Biochemist: The target is an N-acetyltransferase: MSKQKGTLLCSHASWESMDELAGRKIELPCGAIAWWPCHVATQTIGVGTVIGALAHIGRDVVIGDNCRIQGTAYIADKTQIGSEVFIGPGAVITNDRHPPSNGRWSPIMVADKAIIGANATLVAGIRIGEGSVVAAGAVVTKDVPPNEVWGGNPAKFLMGKSAKKQSSTFYRSV

The starting binder is this nanobody: DVQLVESGGGLVQPGGSLRLSCAASESISKYYLMAWYRQGPGEQRELVAVITNGGTTIYADSVKGRFTISRDNAKNMVYLLMSNLRPEDTAVYYCNRYWRSPWGQGTQVTVSS

Structural biologist: All the structures and effects on binding here come from computational prediction, not laboratory measurement.

Biochemist: Numbering each chain sequentially, take lysine in place of the binder's Tyr98, in CDR3. Is that at least as good as the starting design?

Structural biologist: No, it is predicted to fall short. Tyr98 lies against target residues Val62 to Gly64 and Ile81, hydrogen-bonding to the Val62 and Ile81 backbones. With lysine there is no reliable pose; a flexible, charged chain probably suits this largely nonpolar patch poorly.

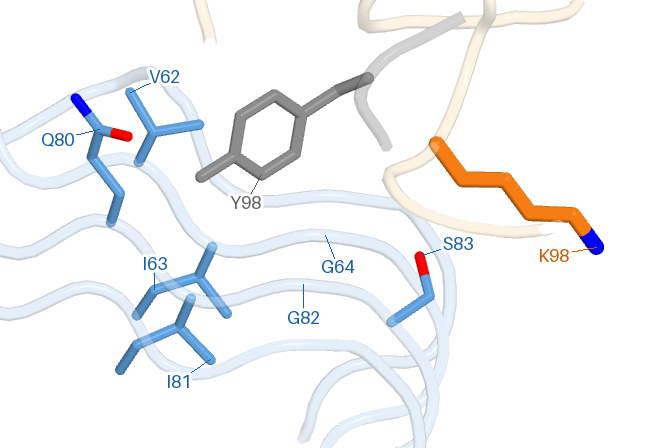
Lysine in place of Tyr98 near target Val62 and Ile81, with the old side chain gray, the new one orange and target residues blue. Here and below, any dashes link polar atoms that lie close in one sampled model; only those that persist from model to model count as bonds in the text.

Biochemist: Do valine in place of Tyr32, in CDR1, and histidine in place of Thr52, in CDR2, retain, exceed or fall short of the starting design's binding?

Structural biologist: The prediction falls far short. Tyr32 touches the target's Cys30 and bonds to its Gln43 backbone, while Thr52 rests on its Thr44. The variant has no dependable placement, and I can't separate the changes.

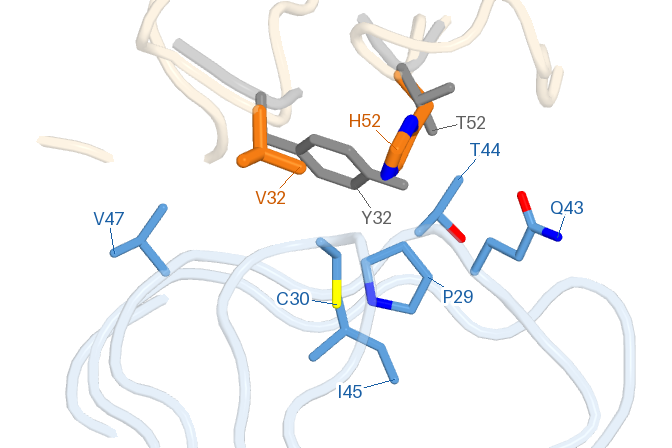
Valine in place of Tyr32 and histidine in place of Thr52, near target Cys30, Gln43 and Thr44.

Biochemist: Is affinity likely to rise or fall with histidine in place of Tyr32 and methionine in place of Val50?

Structural biologist: It is predicted to fall sharply. Val50, in CDR2, makes a compact hydrophobic contact with the target's Val62, which methionine might crowd. But the pose is uncertain, and either change could be responsible.

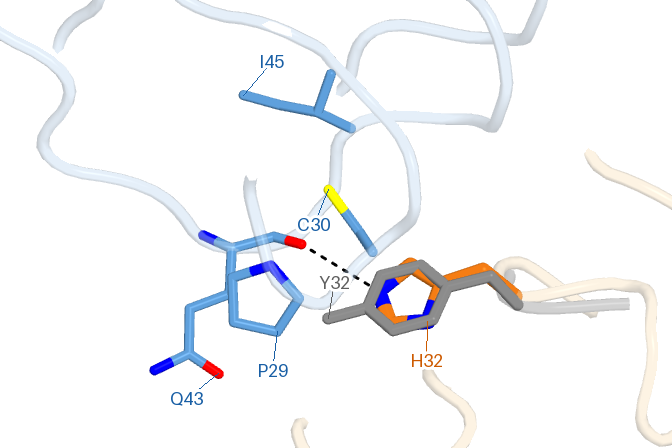
Histidine in place of Tyr32, near target Cys30 and Gln43.

Biochemist: Does the binder hold on as well with arginine in place of Leu33, lysine in place of Tyr98 and methionine in place of Trp99?

Structural biologist: No, far less well in the model, with no convincing pose. Leu33 covers the target's Thr44 and Ile45, and Trp99 its Gly82 and Met109. Lysine already fares poorly alone, and this design says little about the other changes individually.

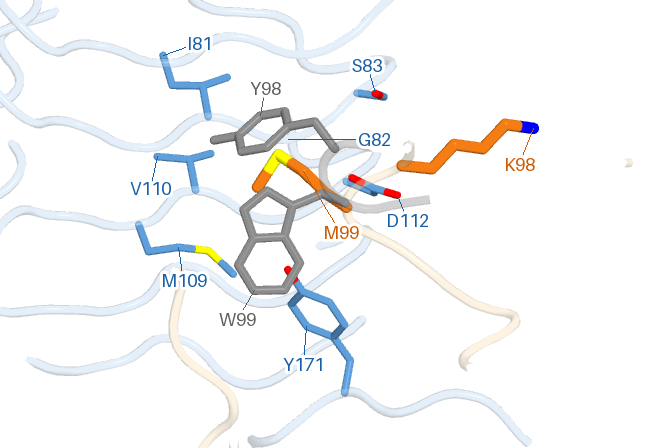
Lysine in place of Tyr98 and methionine in place of Trp99, laid onto the earlier pose near target Ile81, Gly82 and Met109.

Biochemist: What is the consequence of aspartate in place of Gly54, in CDR2?

Structural biologist: Predicted binding is essentially unaltered, so the starting design remains the current lead. Glycine makes no steady contact, and aspartate only grazes the target's Gln43. The binder's Arg100 loses its salt bridge to target Glu84, at no evident cost.

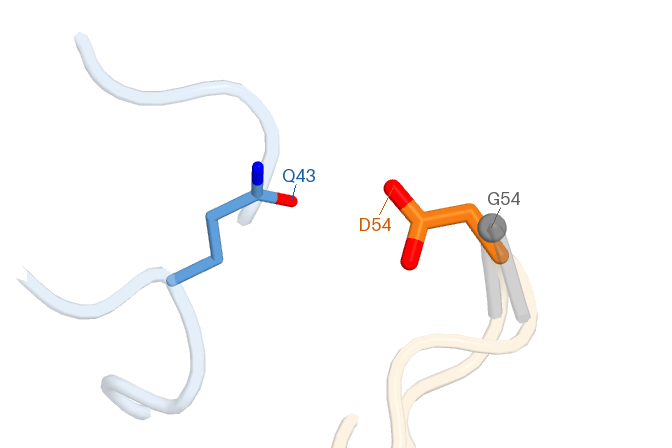
Aspartate in place of Gly54, near target Gln43.

Biochemist: With tryptophan in place of Tyr98 and methionine in place of Trp99, does the design clear the current lead's bar?

Structural biologist: Yes, it is predicted to surpass it, and becomes the current lead. Trp98 keeps the bond to the target's Ile81 backbone, loses that to Val62, and lies against Val62 and Gln80. Flexible Met99 adds target Gln80 to the Gly82 and Met109 contacts, and Arg100 switches its salt bridge to target Asp112. Neither change alone can claim the gain yet.

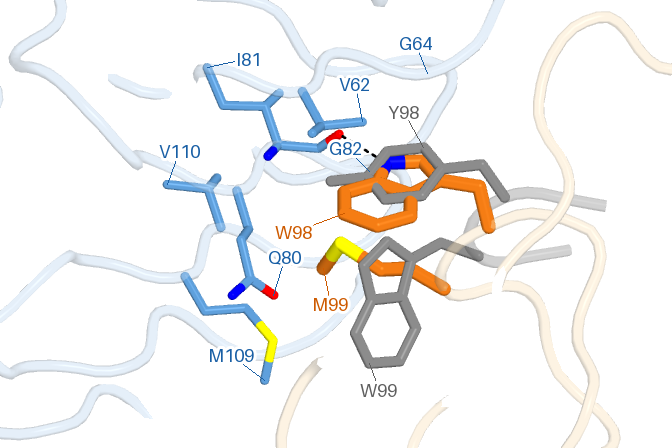
Tryptophan in place of Tyr98 and methionine in place of Trp99, near target Val62, Gln80, Ile81 and Met109.

Biochemist: Does tryptophan in place of Ile58, in CDR2, retain the current lead's binding?

Structural biologist: It is computed to fall far short. Isoleucine sits on the target's Thr44 and Asp60. Tryptophan leaves Thr44, bonds to the Asp60 backbone and reaches Val62 and Gln80. Meanwhile the binder's Tyr32 and Arg45 lose hydrogen bonds and Arg100 its salt bridge, suggesting that the bulk shifts the whole binder.

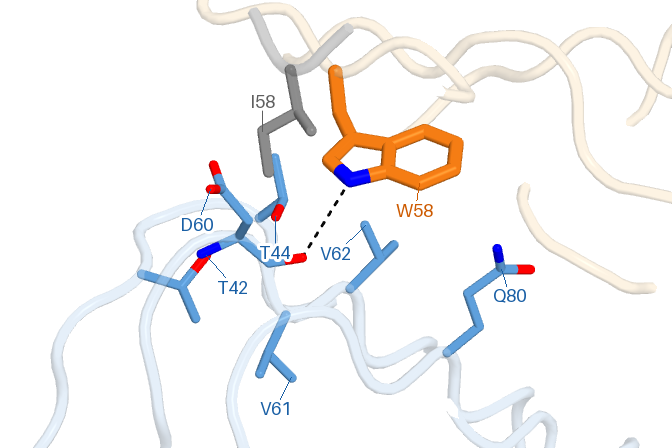
Tryptophan in place of Ile58, near target Thr44, Asp60, Val62 and Gln80.

Biochemist: Do tyrosine in place of Trp98 and serine in place of Arg100 gain or lose affinity?

Structural biologist: They are expected to lose some. Tyrosine recovers its original contacts, but arginine's hydrogen bond to target Ser83 and salt bridge to Asp112 go, with serine hardly reaching Asp112. I suspect the lost charge, though the changes come together.

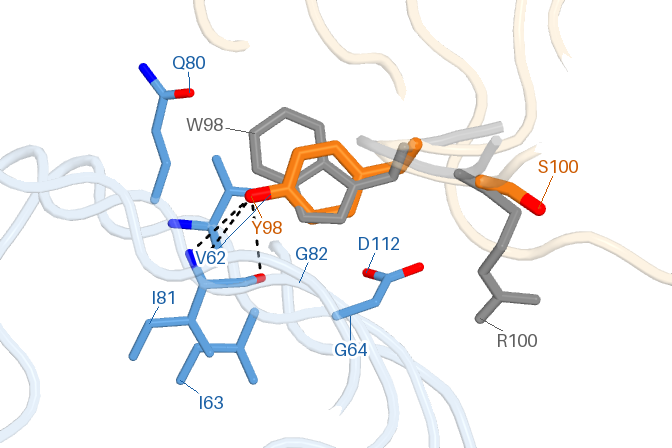
Tyrosine in place of Trp98 and serine in place of Arg100, near target Val62, Ile81 and Asp112.

Biochemist: With only histidine in place of Arg100, does it hold on as well?

Structural biologist: No, the predicted hold is weaker. Shorter and mostly neutral, histidine merely brushes the target's Asp112 and loses Ser83. That suggests this position needs reach and positive charge.

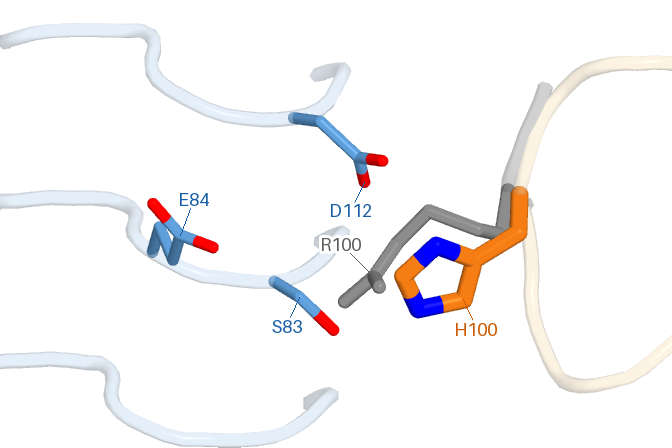
Histidine in place of Arg100, near target Ser83 and Asp112.

Biochemist: What follows from aspartate in place of Gly54, leucine in place of Ile58 and lysine in place of Arg100?

Structural biologist: Enhanced predicted binding, and all three pass into the current lead. Lys100 keeps the salt bridge to target Asp112, Leu58 keeps target Thr44 and Asp60, and Asp54 skims target Pro29. The binder's Tyr37 gains a hydrogen bond to target Gln80, while Leu33 and Thr52 leave target Thr44. These mixed shifts don't single out a cause.

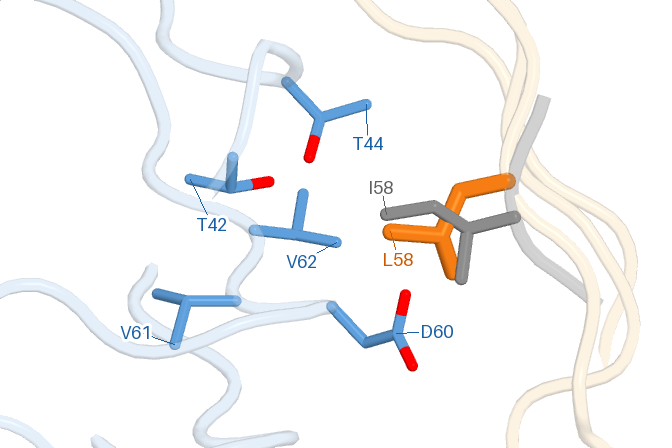
Leucine in place of Ile58, near target Thr44 and Asp60.

Biochemist: Does methionine in place of Leu33, in CDR1, at least match the current lead?

Structural biologist: No, it falls short in the prediction. Leucine now only skirts target Val62 to Gly64. Methionine settles on Thr44 and Val62, but the binder's Val50 loses Val62, so it may simply displace a useful neighbor.

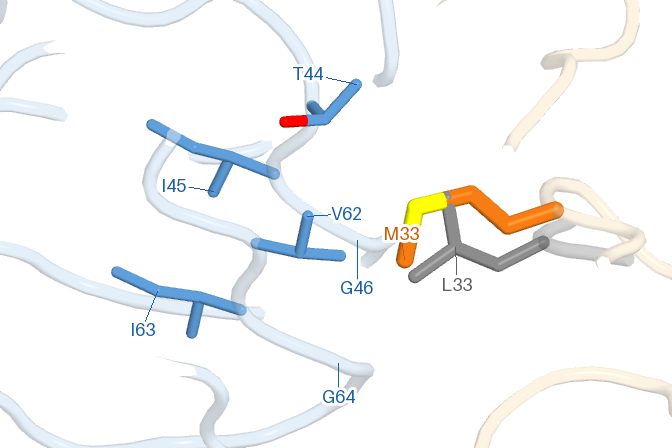
Methionine in place of Leu33, near target Thr44 and Val62.

Biochemist: Does tryptophan in place of Met99 retain or exceed the current lead's binding?

Structural biologist: Neither; the computed drop is large. Methionine lies along the target's Gln80, Ile81, Gly82 and Met109, whereas tryptophan keeps only Met109, and the Tyr37 bond to target Gln80 disappears. Beside Trp98, at least, a flexible chain seems to fit better than a rigid ring.

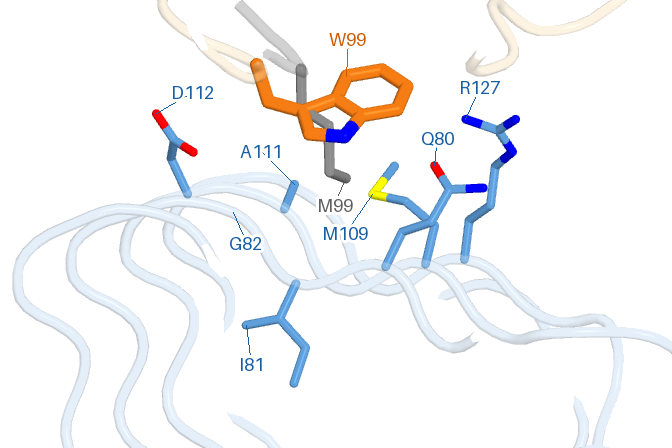
Tryptophan in place of Met99, near target Gln80, Ile81, Gly82 and Met109.

Biochemist: Is threonine in place of Leu58 likely to gain or lose affinity?

Structural biologist: The prediction is a heavy loss, with no trustworthy pose. Leucine covers the target's Thr44 and Asp60, and threonine is probably too short and polar to replace it.

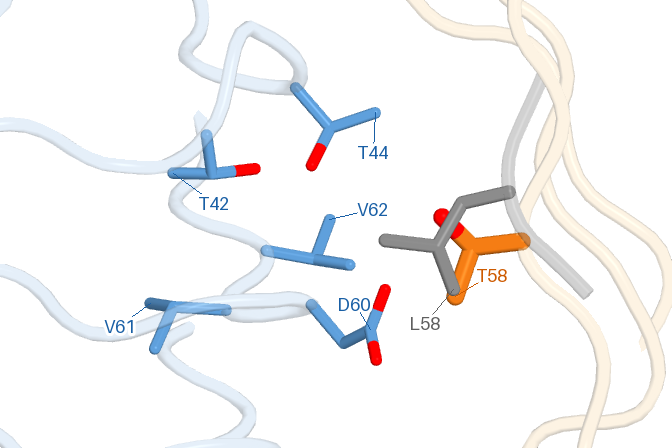
Threonine in place of Leu58, near target Thr44 and Asp60.

Biochemist: Does it still hold on with serine in place of Tyr32?

Structural biologist: Yes, even better in the model, making this the current lead. Tyrosine leans on the target's Cys30 and Val47. Serine nestles against Gly46 and hydrogen-bonds to the Val47 backbone and Asp65, while the binder's Thr52 regains target Thr44. A small hydroxyl side chain apparently reaches polar partners the ring misses.

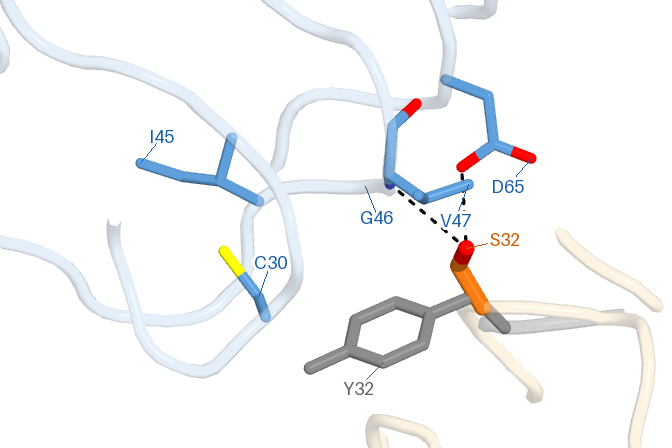
Serine in place of Tyr32, near target Gly46, Val47 and Asp65.

Biochemist: What is the effect of threonine in place of Met99?

Structural biologist: Reduced predicted binding. Threonine bonds to the target's Asp112 but gives up methionine's packing on Gln80 to Gly82 and Met109, and Lys100 loses its bond to target Ser83. The new polar contact seems poor compensation.

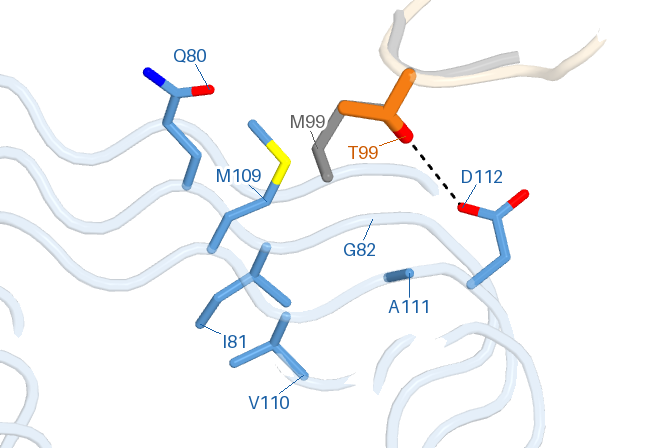
Threonine in place of Met99, near target Gln80, Met109 and Asp112.

Biochemist: Do tryptophan in place of Leu33, isoleucine in place of Val50 and aspartate in place of Leu58 clear the bar?

Structural biologist: No, the prediction falls far below it, without a credible pose. Leu58 and Val50 both touch the target's Val62, which Leu33 grazes. Aspartate could repel target Asp60, and the larger side chains could crowd Val62, but no cause is isolated.

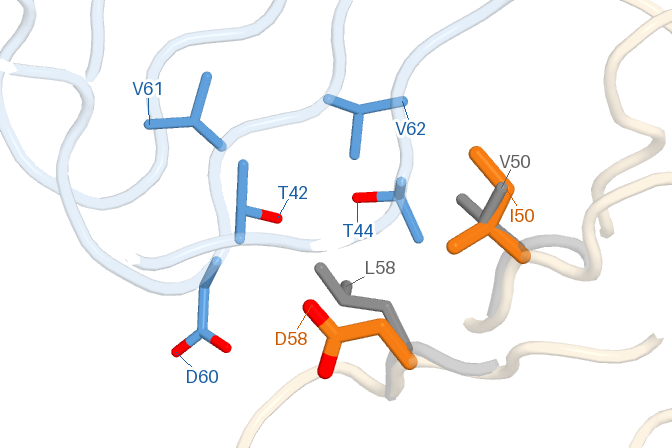
Aspartate in place of Leu58 and isoleucine in place of Val50, laid onto the earlier pose near target Asp60 and Val62.

Biochemist: Does tyrosine in place of Trp98, on its own, retain the current lead's binding?

Structural biologist: It is predicted to roughly retain it, and Trp98 stays. Both rings touch the target's Val62 and bond to its Ile81 backbone; tyrosine adds a Val62 backbone bond but leaves Gln80. This suggests the earlier paired gain owes more to Met99.

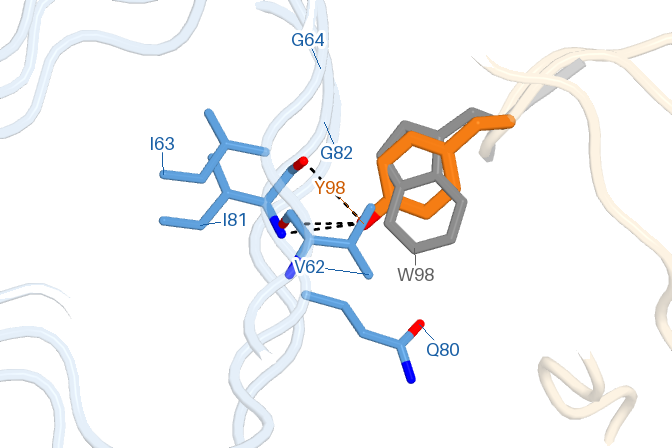
Tyrosine in place of Trp98, near target Val62, Gln80 and Ile81.

Biochemist: Which design is best overall?

Structural biologist: The one with Ser32, Asp54, Leu58, Trp98, Met99 and Lys100, confidently modelled and predicted to bind far better than the start: DVQLVESGGGLVQPGGSLRLSCAASESISKYSLMAWYRQGPGEQRELVAVITNDGTTLYADSVKGRFTISRDNAKNMVYLLMSNLRPEDTAVYYCNRWMKSPWGQGTQVTVSS

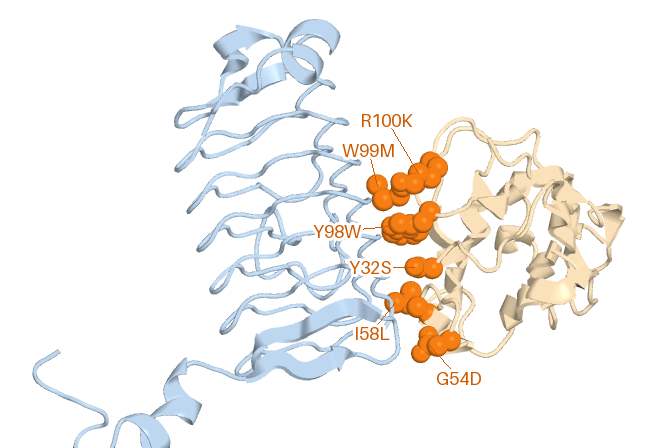
The final complex, with the target pale blue, the binder pale orange and side chains that differ from the start as orange spheres.

Biochemist: What does this target want from a binder?

Structural biologist: In CDR3, the predictions favor an aromatic residue at 98 against target Val62 and Ile81, methionine at 99 along target Gln80 to Gly82 and Met109, and a long, positive side chain at 100 for target Asp112. They also favor serine at 32, bonding to target Val47 and Asp65, and a medium aliphatic residue at 58 over target Thr44 and Asp60. The binder's Val50, Thr52 and framework Tyr37 add supporting contacts, while 54 tolerates glycine or aspartate.

They disfavor lysine at 98, tryptophan or threonine at 58 or 99, short neutral residues at 100, and methionine at 33. A new contact is no gain in these models when it costs the packing around it.